Redesigning a Minibinder for a TFA2 Winged Helix Protein

The target is the TFA2 winged helix domain-containing protein of Cyberlindnera fabianii, possibly just one domain of it.

Target sequence: MPFRIEDLPDYPSQYGNRAYPNSGTICTHAFDDLNRETTLAKAVDYLRETEGPVSEMELFTICTKDFDDRHKSNEQVMQMRTHLLLKYPYQVHFEKKFGQEPSCYFYKTAIPQRTSAALFTFLYNHNGKYVDINQLKDGWKGCLESILELAKVKNITVISDETRNEPVLVMYKSVHGEVKDTEESRDL

The site centres on a helix running through Glu75 to Leu86, together with the following loop and strand. The binder has 68 residues and meets this surface with two helices.

Starting binder: MSIVKFLFDLIDILLDIAQKVKKEAERAEDEDSEEAKKLKKIYEILAKIIDALLELAEEEKKKEKKRR

Structure prediction before any mutation:
């Protein structure tokens, strides 16, 4: 079945009449060459901080907030989608919906559930291997707290950067033949 | 139907295909490395096509705004 852009859900009418910007207003286009990278970075940052689904219209509204509404259009929503998915394929997941439910974007995380149980399962599956905390916590504000709480009750080693005194590596190792390591987090 | 609209419709179709190809390549990486390599190559070709189509769509949009 051929797909057509008009088959996408319509965006709010407040943008429809404003889809045709003034031809003399070059610098206000959110996704032109001058603005595109900044606009996309705002979108990705918003996804990272939200920790949940963001509708396509919400994401578009946020990342184009500073641009004149007269220069916004449904074509620009497709420009946002295209550039996000091509430039950030490992950070951004898009869930297309048809009908009344809005299509949504997600920031991809190492542990999509953002729970201590899922975190432990991840570390357990990497038994005996150090994992970079910066990678685990990307997109999950509570990750470090969950790591530290798990380390209190599981055989989990946390290594800190001596210069910045911040945790940088974490490892789970099974208890069989292993002494619980709660005081070696600074020096491995 | 305008050329701009046609190009964006085509891009949307190709984006769906590209995402599915990339997901399948990631899934196959552990089970069949030859299939994963072929799928990654297909993804790279799709991404180049989509990028070229987007440039065309943007250029055509500028032309539509200038025509009277």
């Amino acid at each position: 079945m051929p797909f057509r852009i008009e088959d996408l859900p319509d965006y709010p009418s407040q943008y429809g009449n404003r889809a045709y910007p003034n031809s003399g207003t070059i610098c206000t286009h959110a996704f032109d060459d001058l603005n595109r990278e900044t606009t996309l970075a705002k979108a990705v940052d918003y996804l990272r901080e939200t920790e949940g689904p963001v509708s396509e219209m919400e994401l578009f509204t946020i990342c184009t907030k500073d641009f004149d509404d007269r220069h916004k259009s449904n074509e620009q929503v497709m420009q946002m989608r295209t550039h996000l998915l091509l430039k950030y394929p490992y950070q951004v997941h898009f869930e297309k919906k048809f009908g009344q439910e809005p299509s949504c974007y997600f920031y991809k995380t190492a542990i999509p559930q953002r729970t201590s149980a899922a975190l432990f399962t991840f570390l357990y599956n990497h038994n005996g291997k150090y994992v970079d905390i910066n990678q685990l916590k990307d997109g999950w504000k509570g990750c470090l707290e969950s790591i530290l709480e798990l380390a209190k009750v599981k055989n989990i080693t946390v290594i800190s950067d001596e210069t910045r005194n911040e945790p940088v590596l974490v490892m789970y190792k099974s208890v069989h033949g292993e002494v619980k390591d709660t005081e070696e987090s600074r020096d491995l | 139907m305008s050329i701009v609209k046609f190009l964006f419709d085509l891009i949307d179709i190709l984006l769906d295909i590209a995402q599915k190809v990339k997901k399948e390549a990631e899934r196959a990486e552990d089970e069949d490395s030859e299939e994963a390599k072929k799928l990654k190559k297909i993804y790279e070709i799709l991404a180049k096509i989509i990028d070229a189509l987007l440039e065309l769509a943007e250029e055509e949009k500028k032309k539509e705004k200038k025509r009277r």

Every structure and binding outcome here is computed rather than measured. Each trial makes replacements in the reference, the best binder so far, and is judged against it.

1. A47K replaces Ala47 on the binder's second helix, which grazes target Leu86. Is predicted binding diminished in this variant? No, it is about the same, and the reference stays. Lys47 packs against Leu86 and the pose shifts, but the added contact brings no evident benefit.

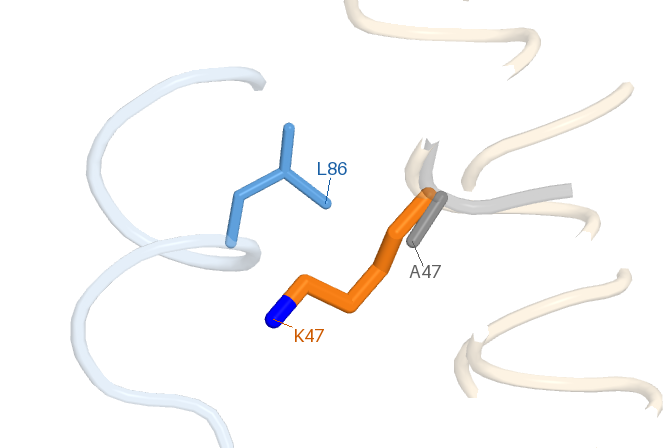
A47K beside target Leu86, with the old side chain gray, the new one orange and target residues blue. The close-ups each come from a single predicted structure, whose polar contacts are dashed; a bond that most other predictions lack is treated as absent in the text.

2. K5L + D12M alters the first helix. Lys5 lies against target Ile5 and Glu6, forming a salt bridge with the latter, while Asp12 touches target Phe3 and Met78 and pairs with Arg81 and Lys96. Hypothetically, would this make the binder worse or better? Worse, the prediction says. The variant cannot be placed reliably on the target. Trading charged partners for hydrophobic side chains is a plausible cause, though neither replacement is isolated.

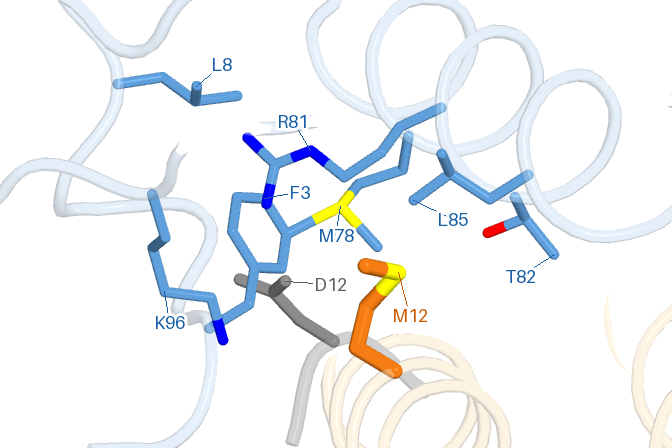
D12M among target residues including Met78, Arg81 and Lys96.

3. K22A shortens Lys22, which rests on Pro89 and Tyr90 in the target's loop. Is modelled binding tightened or loosened? Greatly tightened, by the look of it, and this becomes the reference. Ala22 only brushes the loop, but the pose shifts: binder Asp12, Glu26 and Tyr43 gain packing against target Lys96, Tyr90 and Pro89, respectively. Removing the long, charged chain probably lets the binder settle more favorably.

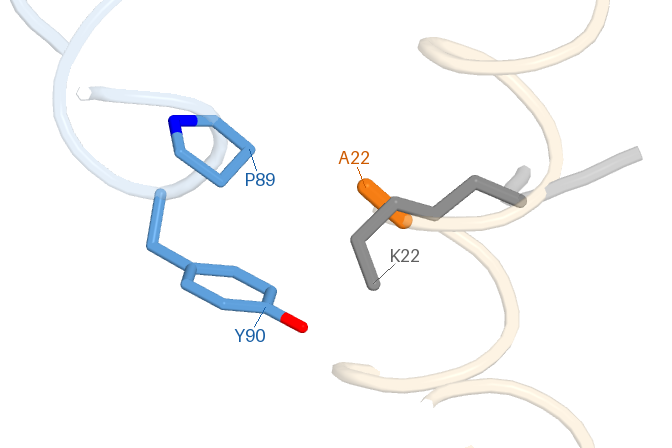
K22A beside target Pro89 and Tyr90.

4. Q19L replaces Gln19, which packs against target Phe94 and hydrogen-bonds to its backbone. What's the predicted binding verdict? Favorable: stronger binding, and a new reference. In a shifted pose, Leu19 lies on target Leu85 and Pro89. Binder Asp16 gains a salt bridge to Lys96, and Ala22 a backbone hydrogen bond to Tyr90, while Asp12 loses its packing on Lys96 and Glu26 its bridge to Lys108. The gain may reflect this whole rearrangement more than leucine itself.

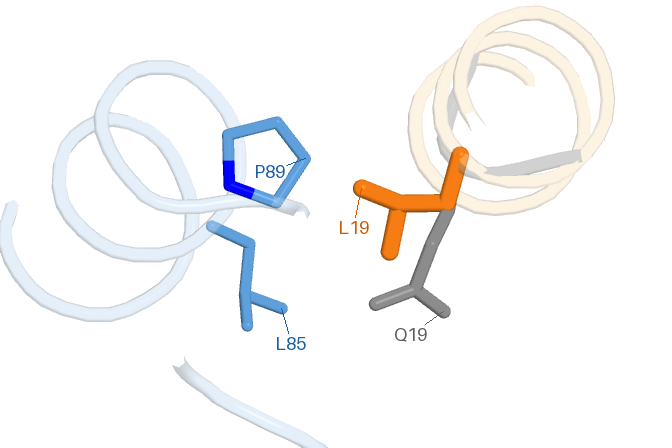
Q19L near target Leu85 and Pro89, with the old binder laid onto the new pose.

5. Y43F + L54I + E55Q alters the second helix. Tyr43 touches target Phe3 and Leu86, hydrogen-bonding to the Leu86 backbone; Leu54 sits on Gln79, Thr82 and His83; Glu55 has no lasting contact. Does the set improve predicted binding, or is it a liability? It improves binding, and all three carry forward. The pose moves, with Phe43 on target Leu86 and Pro89, Ile54 keeping the same partners, and Gln55 still free. Phenylalanine may suit that nonpolar patch, but the credit cannot be divided.

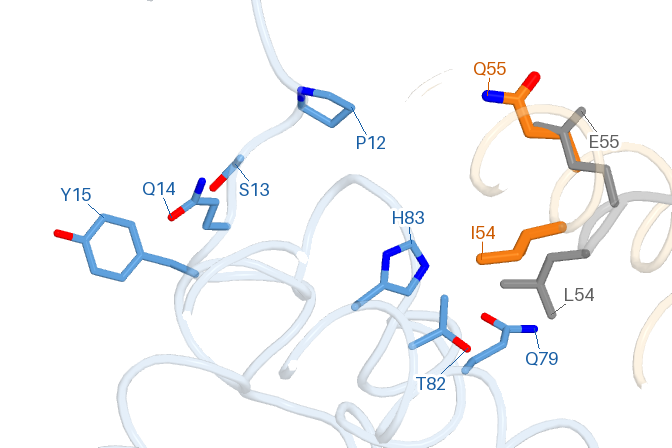
L54I and E55Q, with target residues including Gln79, Thr82 and His83.

6. D12S + D51E + I54Y changes both helices. Asp12 touches target Met78 and bridges to Arg81 and Lys96, Asp51 grazes His83, and Ile54 rests on Gln79, Thr82 and His83. Is predicted binding diminished? Yes, diminished. Ser12 scarcely reaches the old partners, and Glu51 brushes Leu86. Tyr54 packs on Gln79 and Thr82 and hydrogen-bonds to the Gln79 backbone, while binder Ile11 leaves Thr82. The missing salt bridges and the bulkier ring could both contribute.

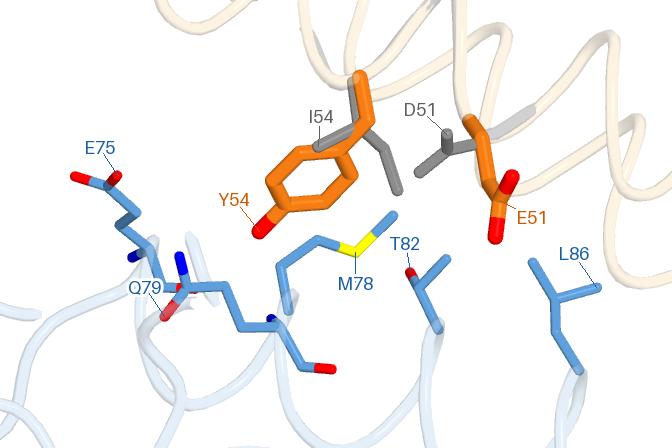
I54Y and D51E near target Gln79, Thr82 and Leu86, with the old binder laid onto the new pose.

7. F8L replaces Phe8, whose ring lies across target Glu75, Met78 and Gln79. Would the binder be expected to do worse or better? Worse. Leu8 keeps Glu75 and Met78 but loses Gln79. Binder Ile11 moves from Thr82 to Met78, and Lys61 gains contact with Glu75. In this pose, leucine probably covers the target helix less well than the ring.

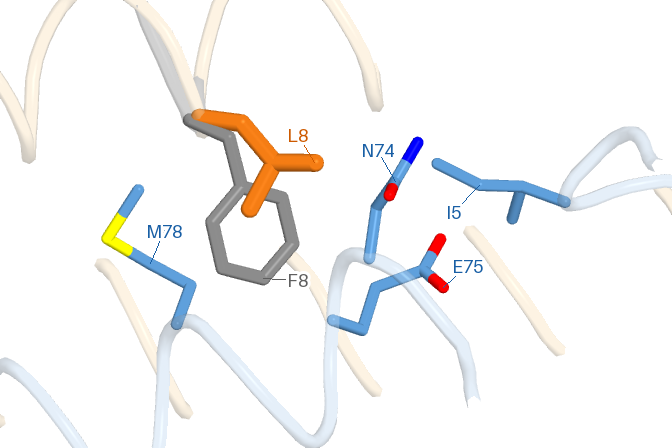
F8L near target Glu75 and Met78, with the old binder laid onto the new pose.

8. I54Y now comes alone, replacing the isoleucine on target Gln79, Thr82 and His83. Is modelled binding tightened or loosened? Loosened, it appears. Tyr54 packs on Gln79 and Thr82 and hydrogen-bonds to the backbones of Glu75 and Gln79. However, the pose shifts, and binder Ile11 and Leu15 both lose Thr82. With these neighbours, the large ring seems to cost more in packing than its hydrogen bonds repay.

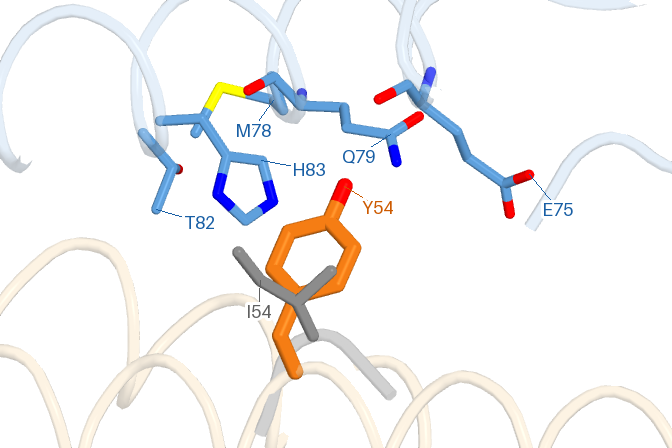
I54Y near target Glu75, Gln79, Thr82 and His83.

9. F8Y + I54Y replaces Phe8, on target Glu75, Met78 and Gln79, along with Ile54, on Gln79, Thr82 and His83. What's the computed verdict? Very unfavorable: much weaker binding. Tyr8 retains only Glu75, and Tyr54 only Gln79, to which it hydrogen-bonds. The drop exceeds that for I54Y alone, suggesting that two tyrosines fit poorly together along this stretch of helix.

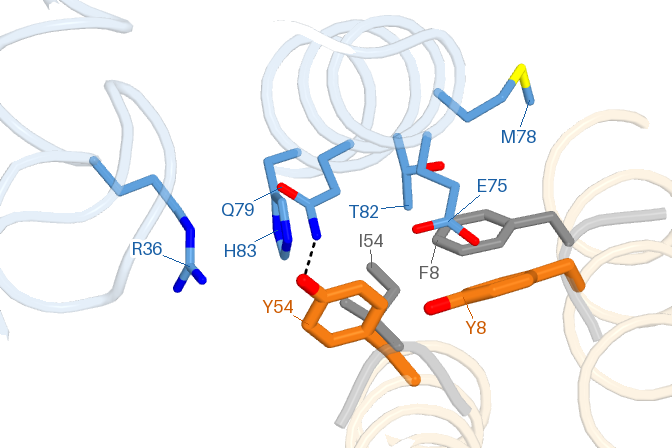
I54Y and F8Y, with target residues including Glu75, Met78, Gln79 and Thr82.

10. E29K reverses the charge of Glu29, a first-helix residue with no persistent target contact. Does it improve predicted binding, or is it a liability? It's a liability. Lys29 also stays clear of the target, so the contacts do not explain the result.

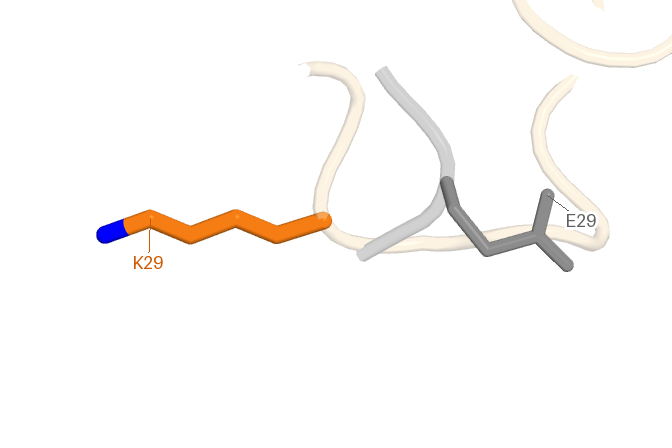
E29K, with no target residue close enough to draw.

11. D16Y replaces Asp16, which forms a salt bridge with target Lys96. Is binding expected to diminish? Yes, it is. Tyr16 finds no stable partner, so the likely cost is a charge pair given up with nothing in return.

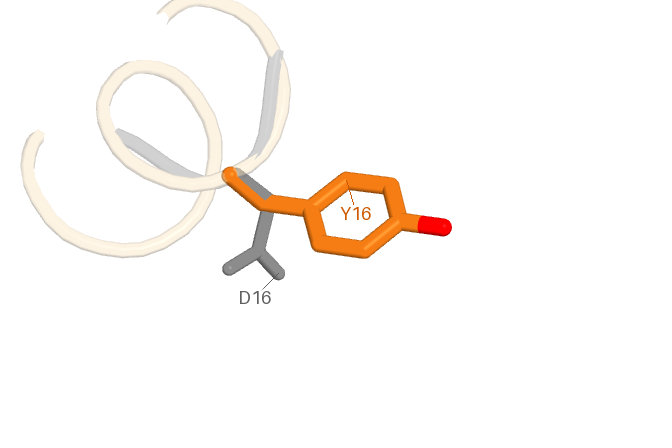
D16Y, with the old binder laid onto the new pose and no target residue close enough to draw.

12. D12W + A22M + I54T changes three contact points. Asp12 meets target Met78, Arg81 and Lys96; Ala22 packs on Tyr90 and makes a backbone hydrogen bond to it; Ile54 rests on Gln79, Thr82 and His83. Hypothetically, would the binder be worse or better? Far worse, by prediction. No dependable pose emerges. Lost charge at 12, renewed bulk at 22 and a smaller, polar residue at 54 are all possible causes.

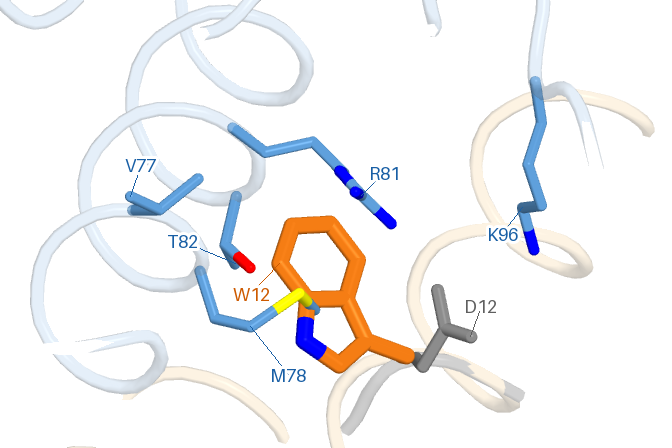
D12W near target Met78, Arg81 and Lys96, with the variant laid onto the earlier design's pose.

13. L15K + L19V + F43Y replaces Leu15, nestled against target Arg81, Thr82, Leu85 and Leu86, together with Leu19, on Leu85, and Phe43, on Leu86 and Pro89. Is modelled binding tightened or loosened? Greatly loosened, by the look of it, and the binder's placement becomes uncertain. Lys15 is a natural suspect, since it would bring positive charge among leucines and beside Arg81, but it is not tested alone.

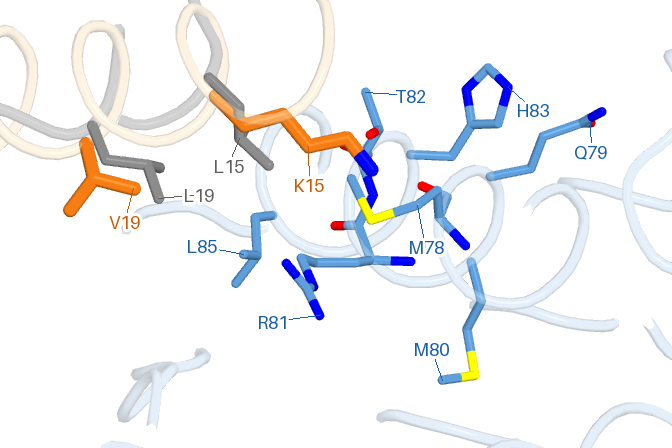
L15K and L19V near target Arg81, Thr82 and Leu85, with the variant laid onto the earlier design's pose.

14. L19Q + D51E restores glutamine in place of Leu19, which touches target Leu85, and lengthens Asp51, which grazes His83. What's the predicted verdict? Favorable: stronger binding, and both enter the reference. Gln19 packs on target His93 and Phe94 and regains the hydrogen bond to the Phe94 backbone, while Glu51 brushes Leu86. As the pose shifts, binder Lys61 gains Glu75, but Ile11 loses Thr82, Asp12 loses Met78 and Leu15 loses Leu85. Given trial 4, the preference at 19 may depend on the surrounding residues, or Glu51 may supply the gain.

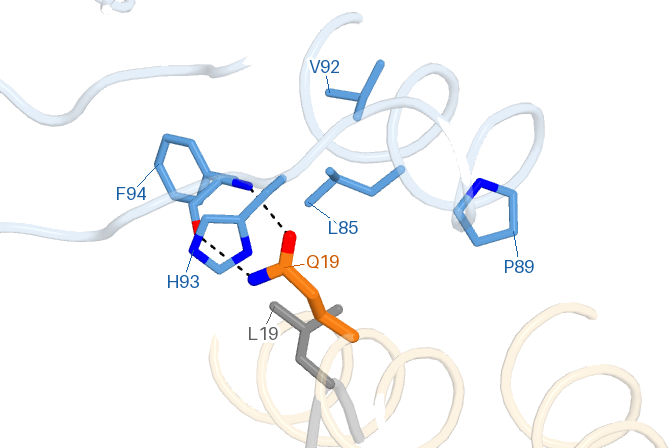
L19Q with target Leu85, Pro89, Val92, His93 and Phe94.

15. F8Y + F43W + K48E replaces Phe8, now on target Glu75 and Met78, Phe43, on Leu86 and Pro89, and Lys48, which has no regular contact. Does this improve predicted binding, or is it a liability? Neither; it's about neutral, and the reference stays. Both new rings keep the old partners, and Glu48 remains free. Binder Glu51 packs on Leu86 as Ala47 leaves it, and Lys61 loses Glu75. The preserved aromatic packing may explain the tolerance.

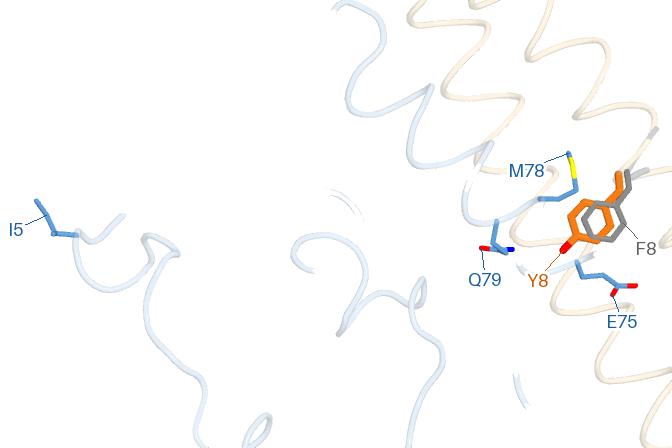
F8Y near target Ile5, Glu75, Met78 and Gln79.

16. F8I + A22T + I54Y replaces Phe8, on target Glu75 and Met78, Ala22, on Tyr90, and Ile54, on Gln79 and Thr82. Is predicted binding diminished? No, it is essentially unchanged, and the reference is kept. Ile8 only skims Met78, Thr22 stays on Tyr90, and Tyr54 holds just Gln79. These sparser contacts do not explain the tolerance. Perhaps a smaller residue at 8, or the altered pose, makes room for Tyr54.

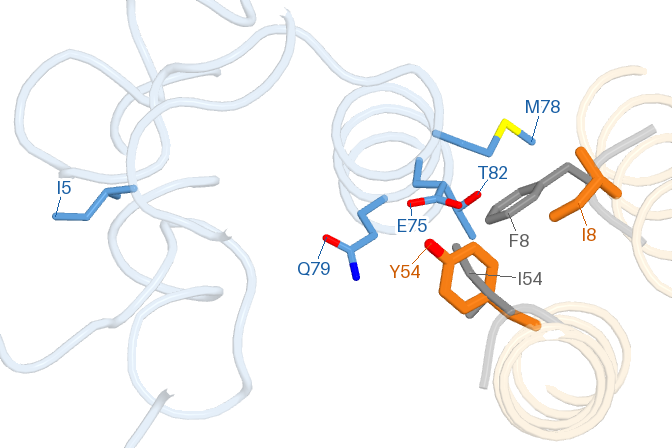
I54Y and F8I near target Glu75, Met78, Gln79 and Thr82.

17. Q55E returns the acid to position 55, where glutamine makes no lasting target contact. Would the binder be expected to do worse or better? Neither, so Gln55 stays. Glu55 is equally detached, which suggests that the gain in trial 5 came from position 43, position 54 or both.

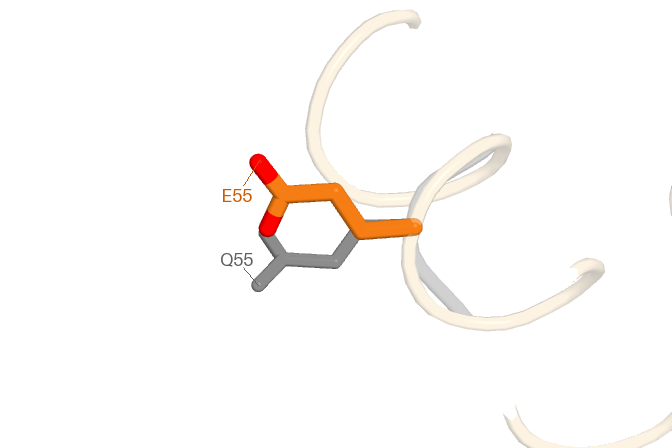
Q55E, with no target residue close enough to draw.

The best design overall comes from trial 14. It carries K22A + Y43F + D51E + L54I + E55Q, with Gln19 back as it began. Its modelled interface is confident, and it is predicted to bind far better than the starting binder.

Final binder: MSIVKFLFDLIDILLDIAQKVAKEAERAEDEDSEEAKKLKKIFEILAKIIEALIQLAEEEKKKEKKRR

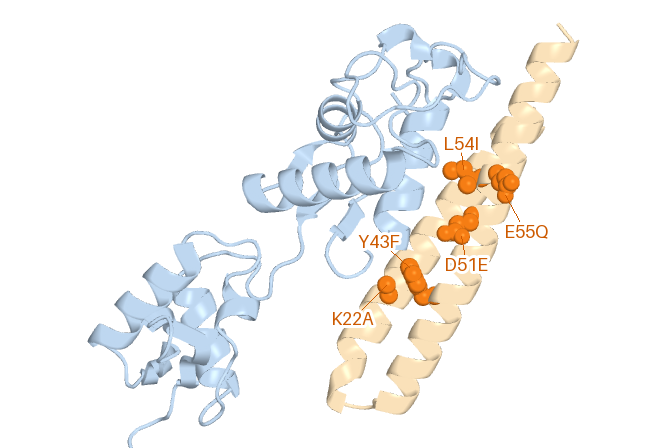
The final complex, with the target pale blue, the binder pale orange and side chains that differ from the start as orange spheres.

Along the target helix, the predictions favor nonpolar binder side chains: an aromatic ring at 8 over Glu75 and Met78, leucine at 15 against Arg81, Thr82 and Leu86, and isoleucine at 54 on Gln79 and Thr82. Binder Phe43, Ala47 and Ile50 gather around target Leu86, with Phe43 also reaching Pro89. Beside target Tyr90, they favor a small residue at 22, the clearest single gain.

Polar contacts surround this core. Binder Asp12 pairs with target Arg81 and Lys96, Gln19 bonds to the Phe94 backbone, and Glu26 packs on Tyr90 and pairs with Lys108. Binder Glu58, Lys61 and Lys65 meet target Gln79, Glu75 and Asp10, respectively, though these are untested by replacement.

The predictions argue against lysine at 22 or 29, tyrosine at 16, leucine at 8, and usually tyrosine at 54, especially alongside Tyr8. Removing the acid at 12 or putting a charge at 15 also looks risky, although that evidence comes only from combined replacements.